Target, an AP2 domain-containing protein from Vibrio: MKSYRIIKVKKDPITYRASVPMPDGPLKIKLFSSKEYTAPLESARQWQQKTGIAEWGMARWSLITQGRLSQAKGNGVYCFRGYTNSKDRQTRYYQWIVGWRIQGGKQKTKIFSVKRYGSEKKAEKMASLFAAQVRAIRSCSVLNLPHEIQL

Starting design, a 65-residue minibinder: MSSEELDRELEERLEATDDEDMRQVIRAVLEMRRGGPTKKEILKALDKVFPGSKAAEELKALVRQ

Computed backbone of the complex, before any changes:
Amino acid sequence: MKSYRIIKVKKDPITYRASVPMPDGPLKIKLFSSKEYTAPLESARQWQQKTGIAEWGMARWSLITQGRLSQAKGNGVYCFRGYTNSKDRQTRYYQWIVGWRIQGGKQKTKIFSVKRYGSEKKAEKMASLFAAQVRAIRSCSVLNLPHEIQL
Amino acid sequence: MSSEELDRELEERLEATDDEDMRQVIRAVLEMRRGGPTKKEILKALDKVFPGSKAAEELKALVRQ
């Protein structure tokens, strides 16, 4: 069994340092010494599991322990700038793209074109607000969702 | 390379480059890794959302690792 973010920091007394990433703050850290714990490695594992699940929920904590911290932080939603080309490929039409995966595994996107919104800044803002709405829905109870993001 | 190591590598490259096309591609890959697409889906998306981009072709090699 591999141990996520648990390292032996001392041999005598045997001491383990466990850490838990936090959604919006510094790591939570705790030491487990054989001086204080009968089974310090197992105590570290139990504390980490309990703390990680409490802070992230079971699903996101599972991703984190598999090395997918970025995915857990994004809560399954992405937002970035791309473009399409004109027919003669001499002009780029910039657009902001929000993507998420719905239940059943299908990937969905919504496009916020710079042309439609009249400016780069407005397109980015509208895309960012929409992405934030999708993230909020996936994190807690959802009320009055936009039709295209109802799960 | 672990998922956290790849993200750190991408962030380091983002800070090191002044090529705006490369910066946009790196940001997109970091964002897509948050959204849950598989490696294969990310590679396909880069062709769609950065058509004709040399920067996107270069970054695909890193993503494939």

The site centered on a target strand running from V77 to Y83, with its exposed aromatic residues Y78, F80 and Y83. The binder's second helix lay against it through A28, E31 and M32, while V49 in the third helix and the loop residues F50 and P51 covered the end near target Y83. Binder D21, E31 and E41 formed salt bridges with target R92, R135 and R101, respectively. All structures and binding outcomes here came from computational prediction, and none was measured. Each mutation was made in the binder, on the best design up to that point, called the parent sequence.

## G35A

Mutant G35A had higher predicted affinity than the parent sequence. Glycine, at the end of the second helix, had only grazed target G76, V77 and Y78. Alanine packed against G76 and Y78 and made a backbone hydrogen bond with G76. Its methyl group may have filled a gap and steadied the helix, although the pose also shifted and other contacts changed. G35A was carried forward.

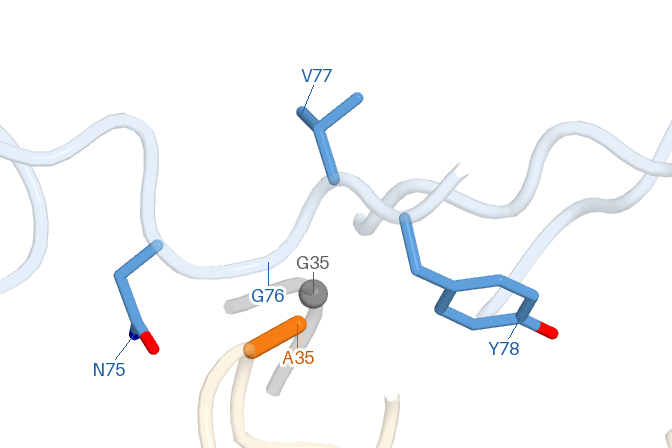
G35A beside target N75, G76, V77 and Y78, with the old side chain gray, the new one orange and target residues blue. Dashes in these pictures mark polar contacts in a single prediction; the text follows the consensus of the predictions, so the two can differ.

## Q24M

Q24M was predicted to make the design bind worse. In the second helix, glutamine had rested on target Y83, and methionine added contacts with R81, G82 and Y94. However, binder A35, K48 and V49 each lost an interaction, which may have outweighed both this packing and two salt bridges gained elsewhere.

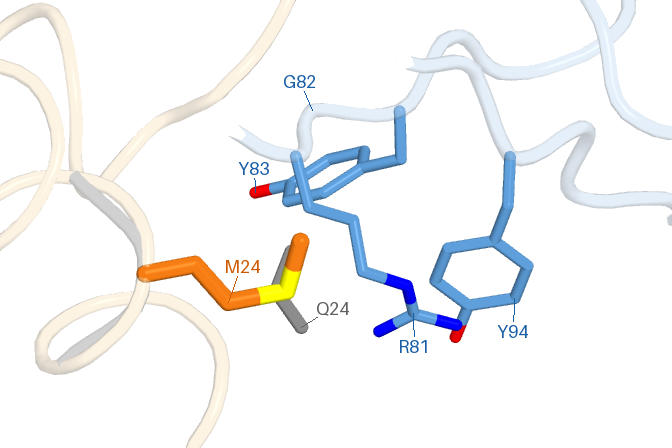
Q24M near target R81, G82, Y83 and Y94, with the old binder superimposed on the new pose.

## E41K

For the E41K mutant, predicted affinity fell sharply. In the third helix, glutamate had paired with target R101 and packed against Q107. Lysine gave no reliable complex, plausibly because it replaced that attraction with repulsion between two positive charges.

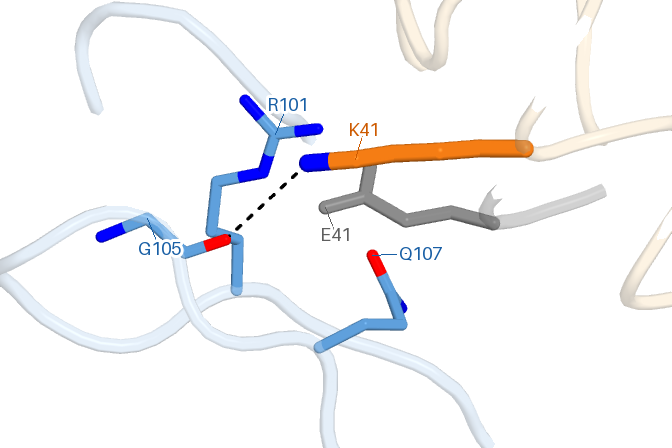
E41K near target R101, G105 and Q107.

## E41A

The E41A mutant's computed affinity sank far below that of the parent sequence, again without a dependable pose. Alanine carries no charge, so repulsion could not explain both results. Losing glutamate's polar link to the target was the likelier common cause.

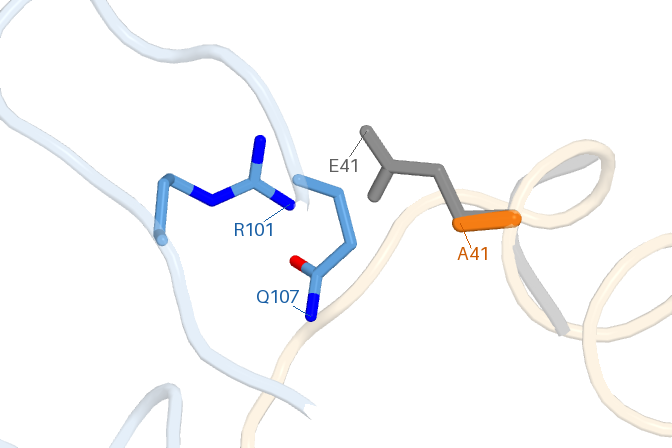
E41A near target R101 and Q107, with the mutant placed on the earlier pose.

## E31V

Relative to the parent sequence, E31V seemed in the model to strongly disfavor complex formation. From the second helix, glutamate had hydrogen-bonded to the backbone of target C79 and packed on F80. Valine, which yielded no trustworthy arrangement, has no polar side-chain atom to make that bond.

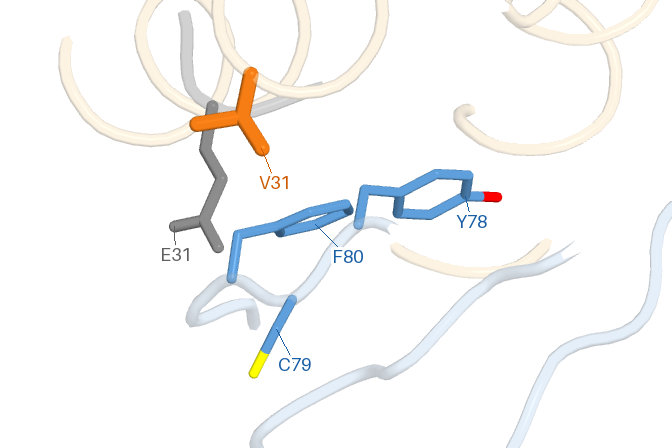
E31V beside target Y78, C79 and F80.

## K48T

Swapped into the parent sequence, K48T severely impaired predicted binding, and the binder could not be placed with confidence. This third-helix lysine had hydrogen-bonded to target T109 and, through its backbone, to Q95. Threonine may have been too short to reach T109, and its branching near the backbone suits helices poorly.

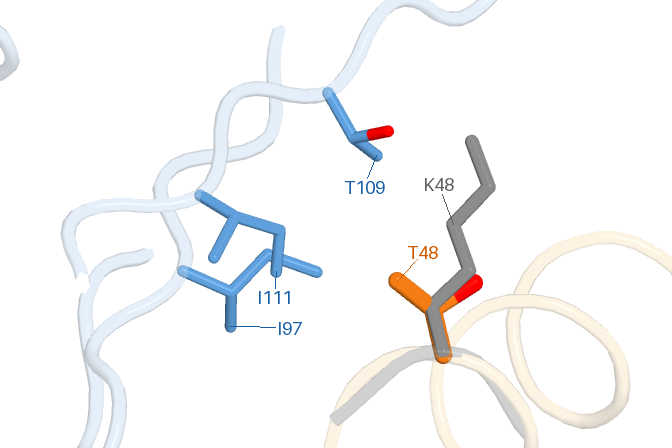
K48T near target I97, T109 and I111, with the mutant placed on the earlier pose.

## M32I

Mutant M32I had far lower predicted affinity than the parent sequence and no well-defined pose. Methionine had packed against target Y78 and F80. Isoleucine is similarly hydrophobic but branched and stiffer, suggesting that fitting these two rings depended on shape.

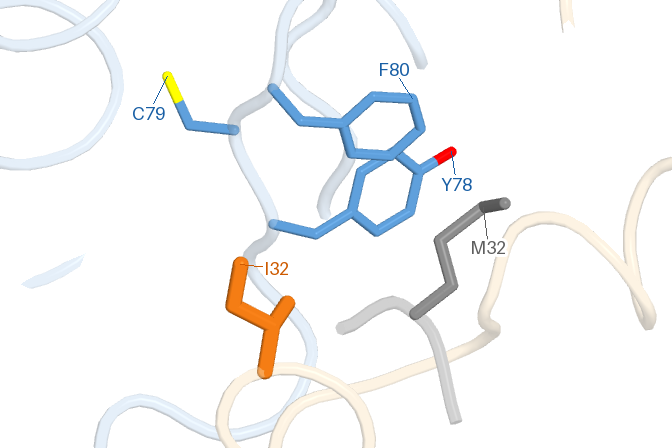
M32I beside target Y78, C79 and F80, with the mutant placed on the earlier pose.

## E41Y

E41Y was predicted to make the design bind better. Tyrosine gave up the salt bridge with target R101, kept the packing on Q107, and both packed against and hydrogen-bonded to Y78. A polar link reinforced by ring packing apparently more than replaced the charge pair. The pose shifted too, and binder A35 gained contact with target V77 while losing its backbone bond to G76. The parent sequence became G35A/E41Y.

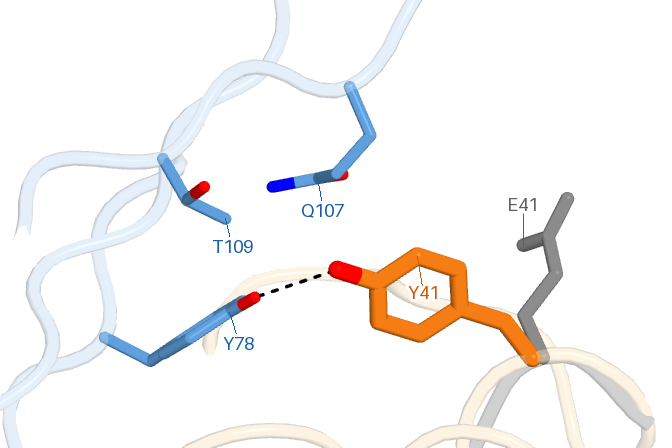
E41Y near target Y78, Q107 and T109, with the old binder superimposed on the new pose.

## Y41F

For the Y41F mutant, predicted affinity dropped steeply, and no credible complex emerged. Phenylalanine removed only the hydroxyl group, pointing to the hydrogen bond with target Y78 as important. The two residues favored here, glutamate and tyrosine, both offered a side-chain oxygen, which lysine, alanine and phenylalanine lacked.

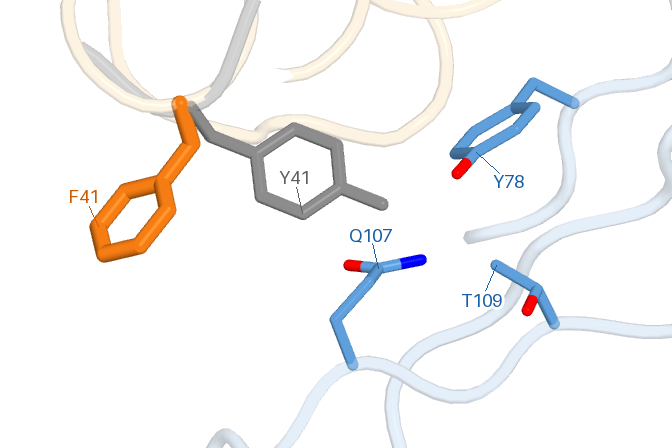
Y41F near target Y78, Q107 and T109, with the mutant placed on the earlier pose.

## A28F

The A28F mutant's computed affinity fell well below that of the parent sequence, leaving its position on the target uncertain. Alanine had sat directly against target F80, where there was probably no room for another ring.

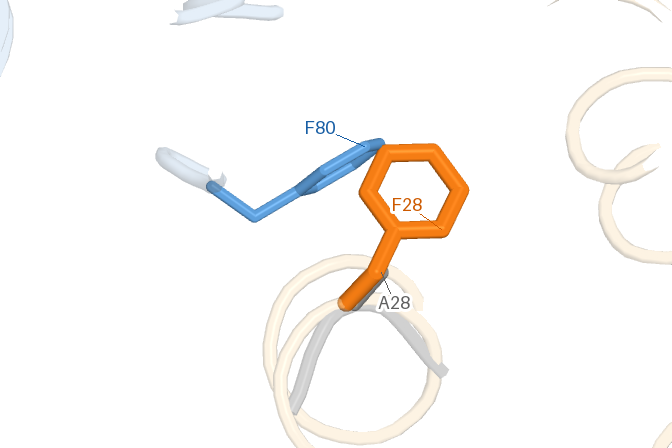
A28F beside target F80, with the mutant placed on the earlier pose.

## A35G

Relative to the parent sequence, A35G seemed to leave predicted complex formation about unchanged. Alanine's packing on target G76, V77 and Y78 gave way to glancing contacts. The methyl group that had helped earlier thus appeared to matter less once binder Y41 also engaged target Y78. Alanine was retained.

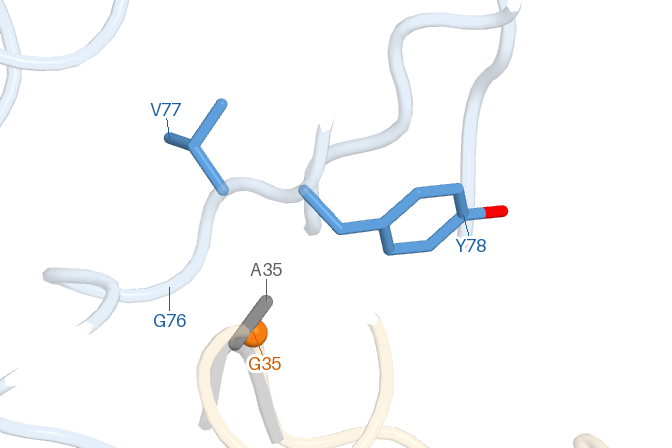
A35G beside target G76, V77 and Y78, with the old binder superimposed on the new pose.

## D21E

Swapped into the parent sequence, D21E made little difference to predicted binding. Both acids formed a salt bridge from the second helix to target R92, whose long, flexible side chain could presumably accommodate either length. Aspartate stayed.

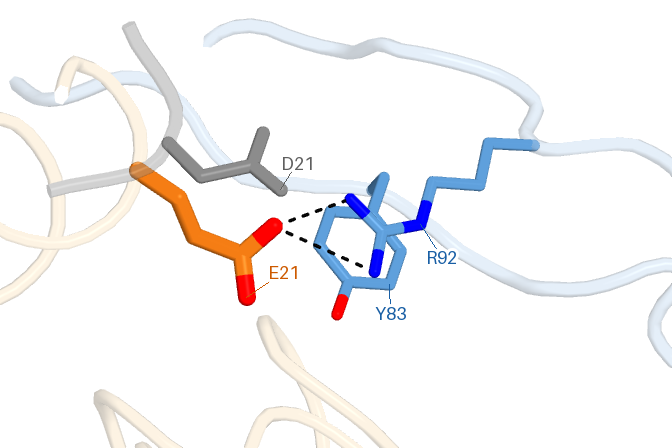
D21E near target Y83 and R92.

## A35F

Mutant A35F had much lower predicted affinity than the parent sequence, with no convincing pose. Alanine had fitted closely against target G76, V77 and Y78. Since glycine was also tolerated, the space probably admitted only small residues.

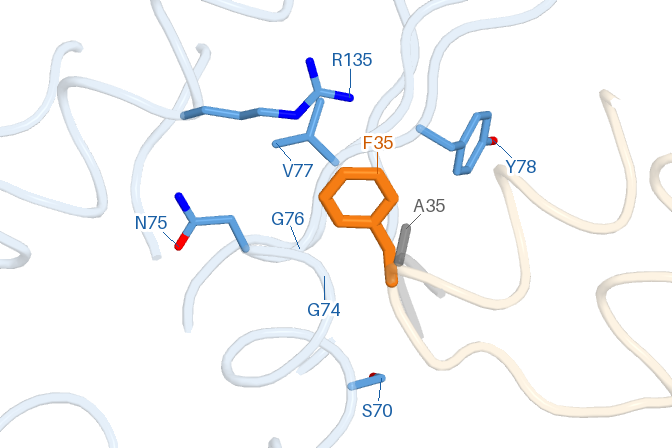
A35F among target S70, G74 to Y78 and R135, with the mutant placed on the earlier pose.

## A28S

A28S was predicted to make the design bind far worse, and the complex could not be modelled reliably. Serine is barely larger than alanine, but its hydroxyl may have been costly to bury against target F80. Together with A28F, this suggested a position that had to be both small and nonpolar.

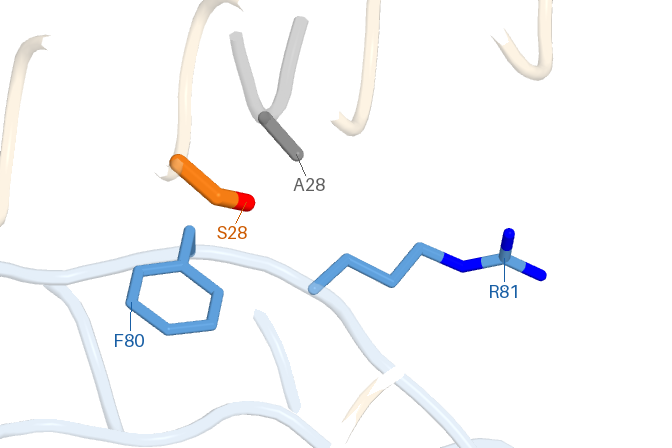
A28S beside target F80 and R81.

## M32F

For the M32F mutant, predicted affinity declined. Phenylalanine packed on target Y78 and F80 just as methionine had, so the contacts did not explain the loss. As with isoleucine, a stiffer side chain may have fitted less well.

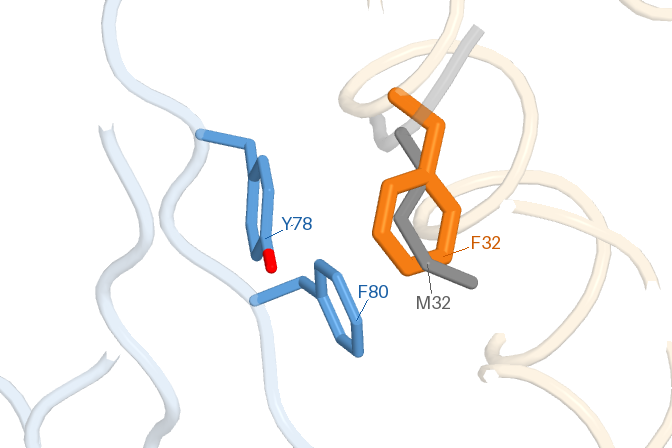
M32F beside target Y78 and F80.

## E31R

The E31R mutant's computed affinity sank far below that of the parent sequence, without a settled pose. In this parent, glutamate had packed on target C79 and F80, bonded to the C79 backbone and paired with R135. Arginine, like valine, cannot accept that hydrogen bond, and it would probably also repel R135.

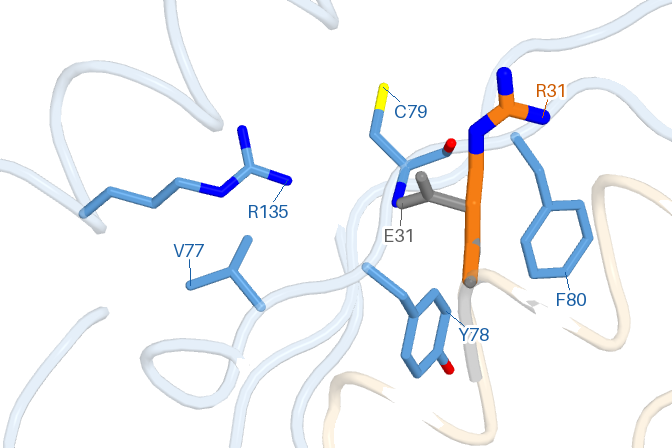
E31R near target V77 to F80 and R135, with the mutant placed on the earlier pose.

## V49Y

Relative to the parent sequence, V49Y seemed in the model to favor complex formation. Like valine, tyrosine packed on target F80 and I97 and made a backbone hydrogen bond with Y83. Meanwhile, binder E31 exchanged its packing on target F80 for Y78. The broad ring may have covered the hydrophobic patch more fully, though its unchanged partners left the reason open. V49Y joined the parent sequence.

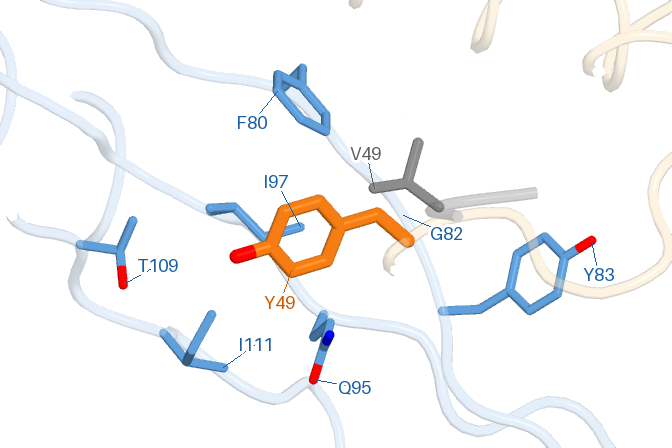
V49Y among target F80, G82, Y83, Q95, I97, T109 and I111.

## G36T

Swapped into the parent sequence, G36T impaired predicted binding. In the loop after the second helix, glycine had brushed target Q71, and threonine only brushed S70. Binder E31 and P37 both lost their packing on target Y78, suggesting that the turn relied on glycine's backbone freedom to position nearby residues.

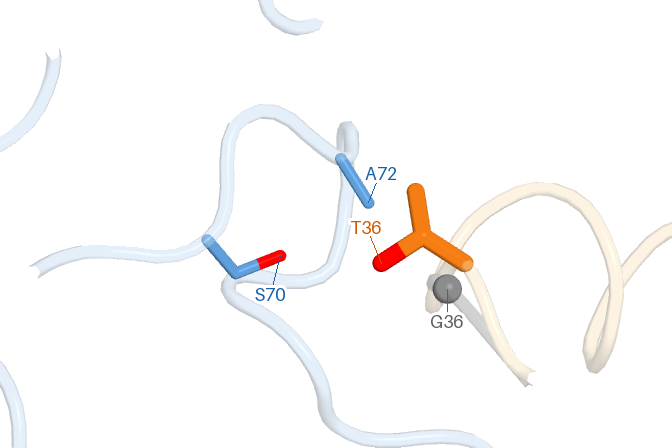
G36T near target S70 and A72, with the old binder superimposed on the new pose.

## Y49L

Mutant Y49L had far lower predicted affinity than the parent sequence, and no reliable pose. Tyrosine had packed on target F80 and I97, which might seem suitable partners for leucine. Because the smaller valine had been tolerated, neither size nor hydrophobicity alone explained the loss.

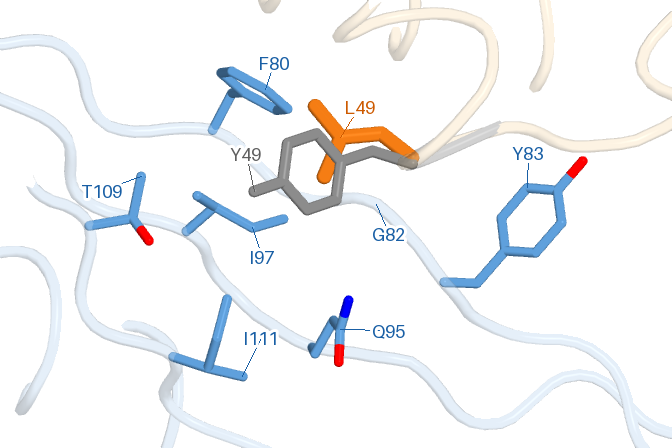
Y49L among target F80, G82, Y83, Q95, I97, T109 and I111, with the mutant placed on the earlier pose.

## What the predictions favored

The best design was G35A/E41Y/V49Y, predicted to bind far better than the starting design and with a confidently modelled interface.

Final sequence: MSSEELDRELEERLEATDDEDMRQVIRAVLEMRRAGPTKKYILKALDKYFPGSKAAEELKALVRQ

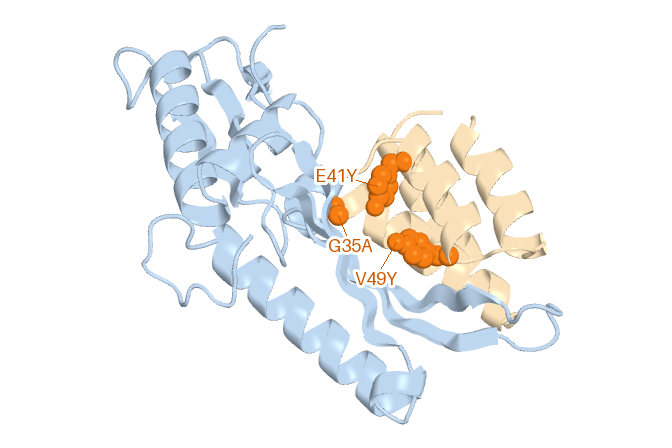
The final complex, with the target pale blue, the binder pale orange and side chains that differ from the start as orange spheres.

The predictions favored a close fit around target Y78 and F80. On the binder's second helix, that meant small, nonpolar alanine at 28, flexible methionine at 32 and a small residue at 35, followed by glycine at 36. On the third helix, tyrosine did best at 49, against target F80 and I97. Binder F50 and P51 held the region around target Y83, although neither was varied.

Polar anchors accompanied this packing. The predictions favored glutamate at binder position 31, facing the target's C79 backbone and R135, and tyrosine at 41, with its hydroxyl available to target Y78. Lysine was preferred to threonine at 48, and either acid served at 21 opposite target R92.

The changes to avoid, by these predictions, were bulk at binder positions 28 and 35, a hydroxyl at 28, stiffer replacements at 32, methionine at 24, threonine at 36 and leucine at 49. At 31 and 41, the predictions strongly disfavored every replacement that removed the side-chain oxygen, including positive charges placed near the target's arginines.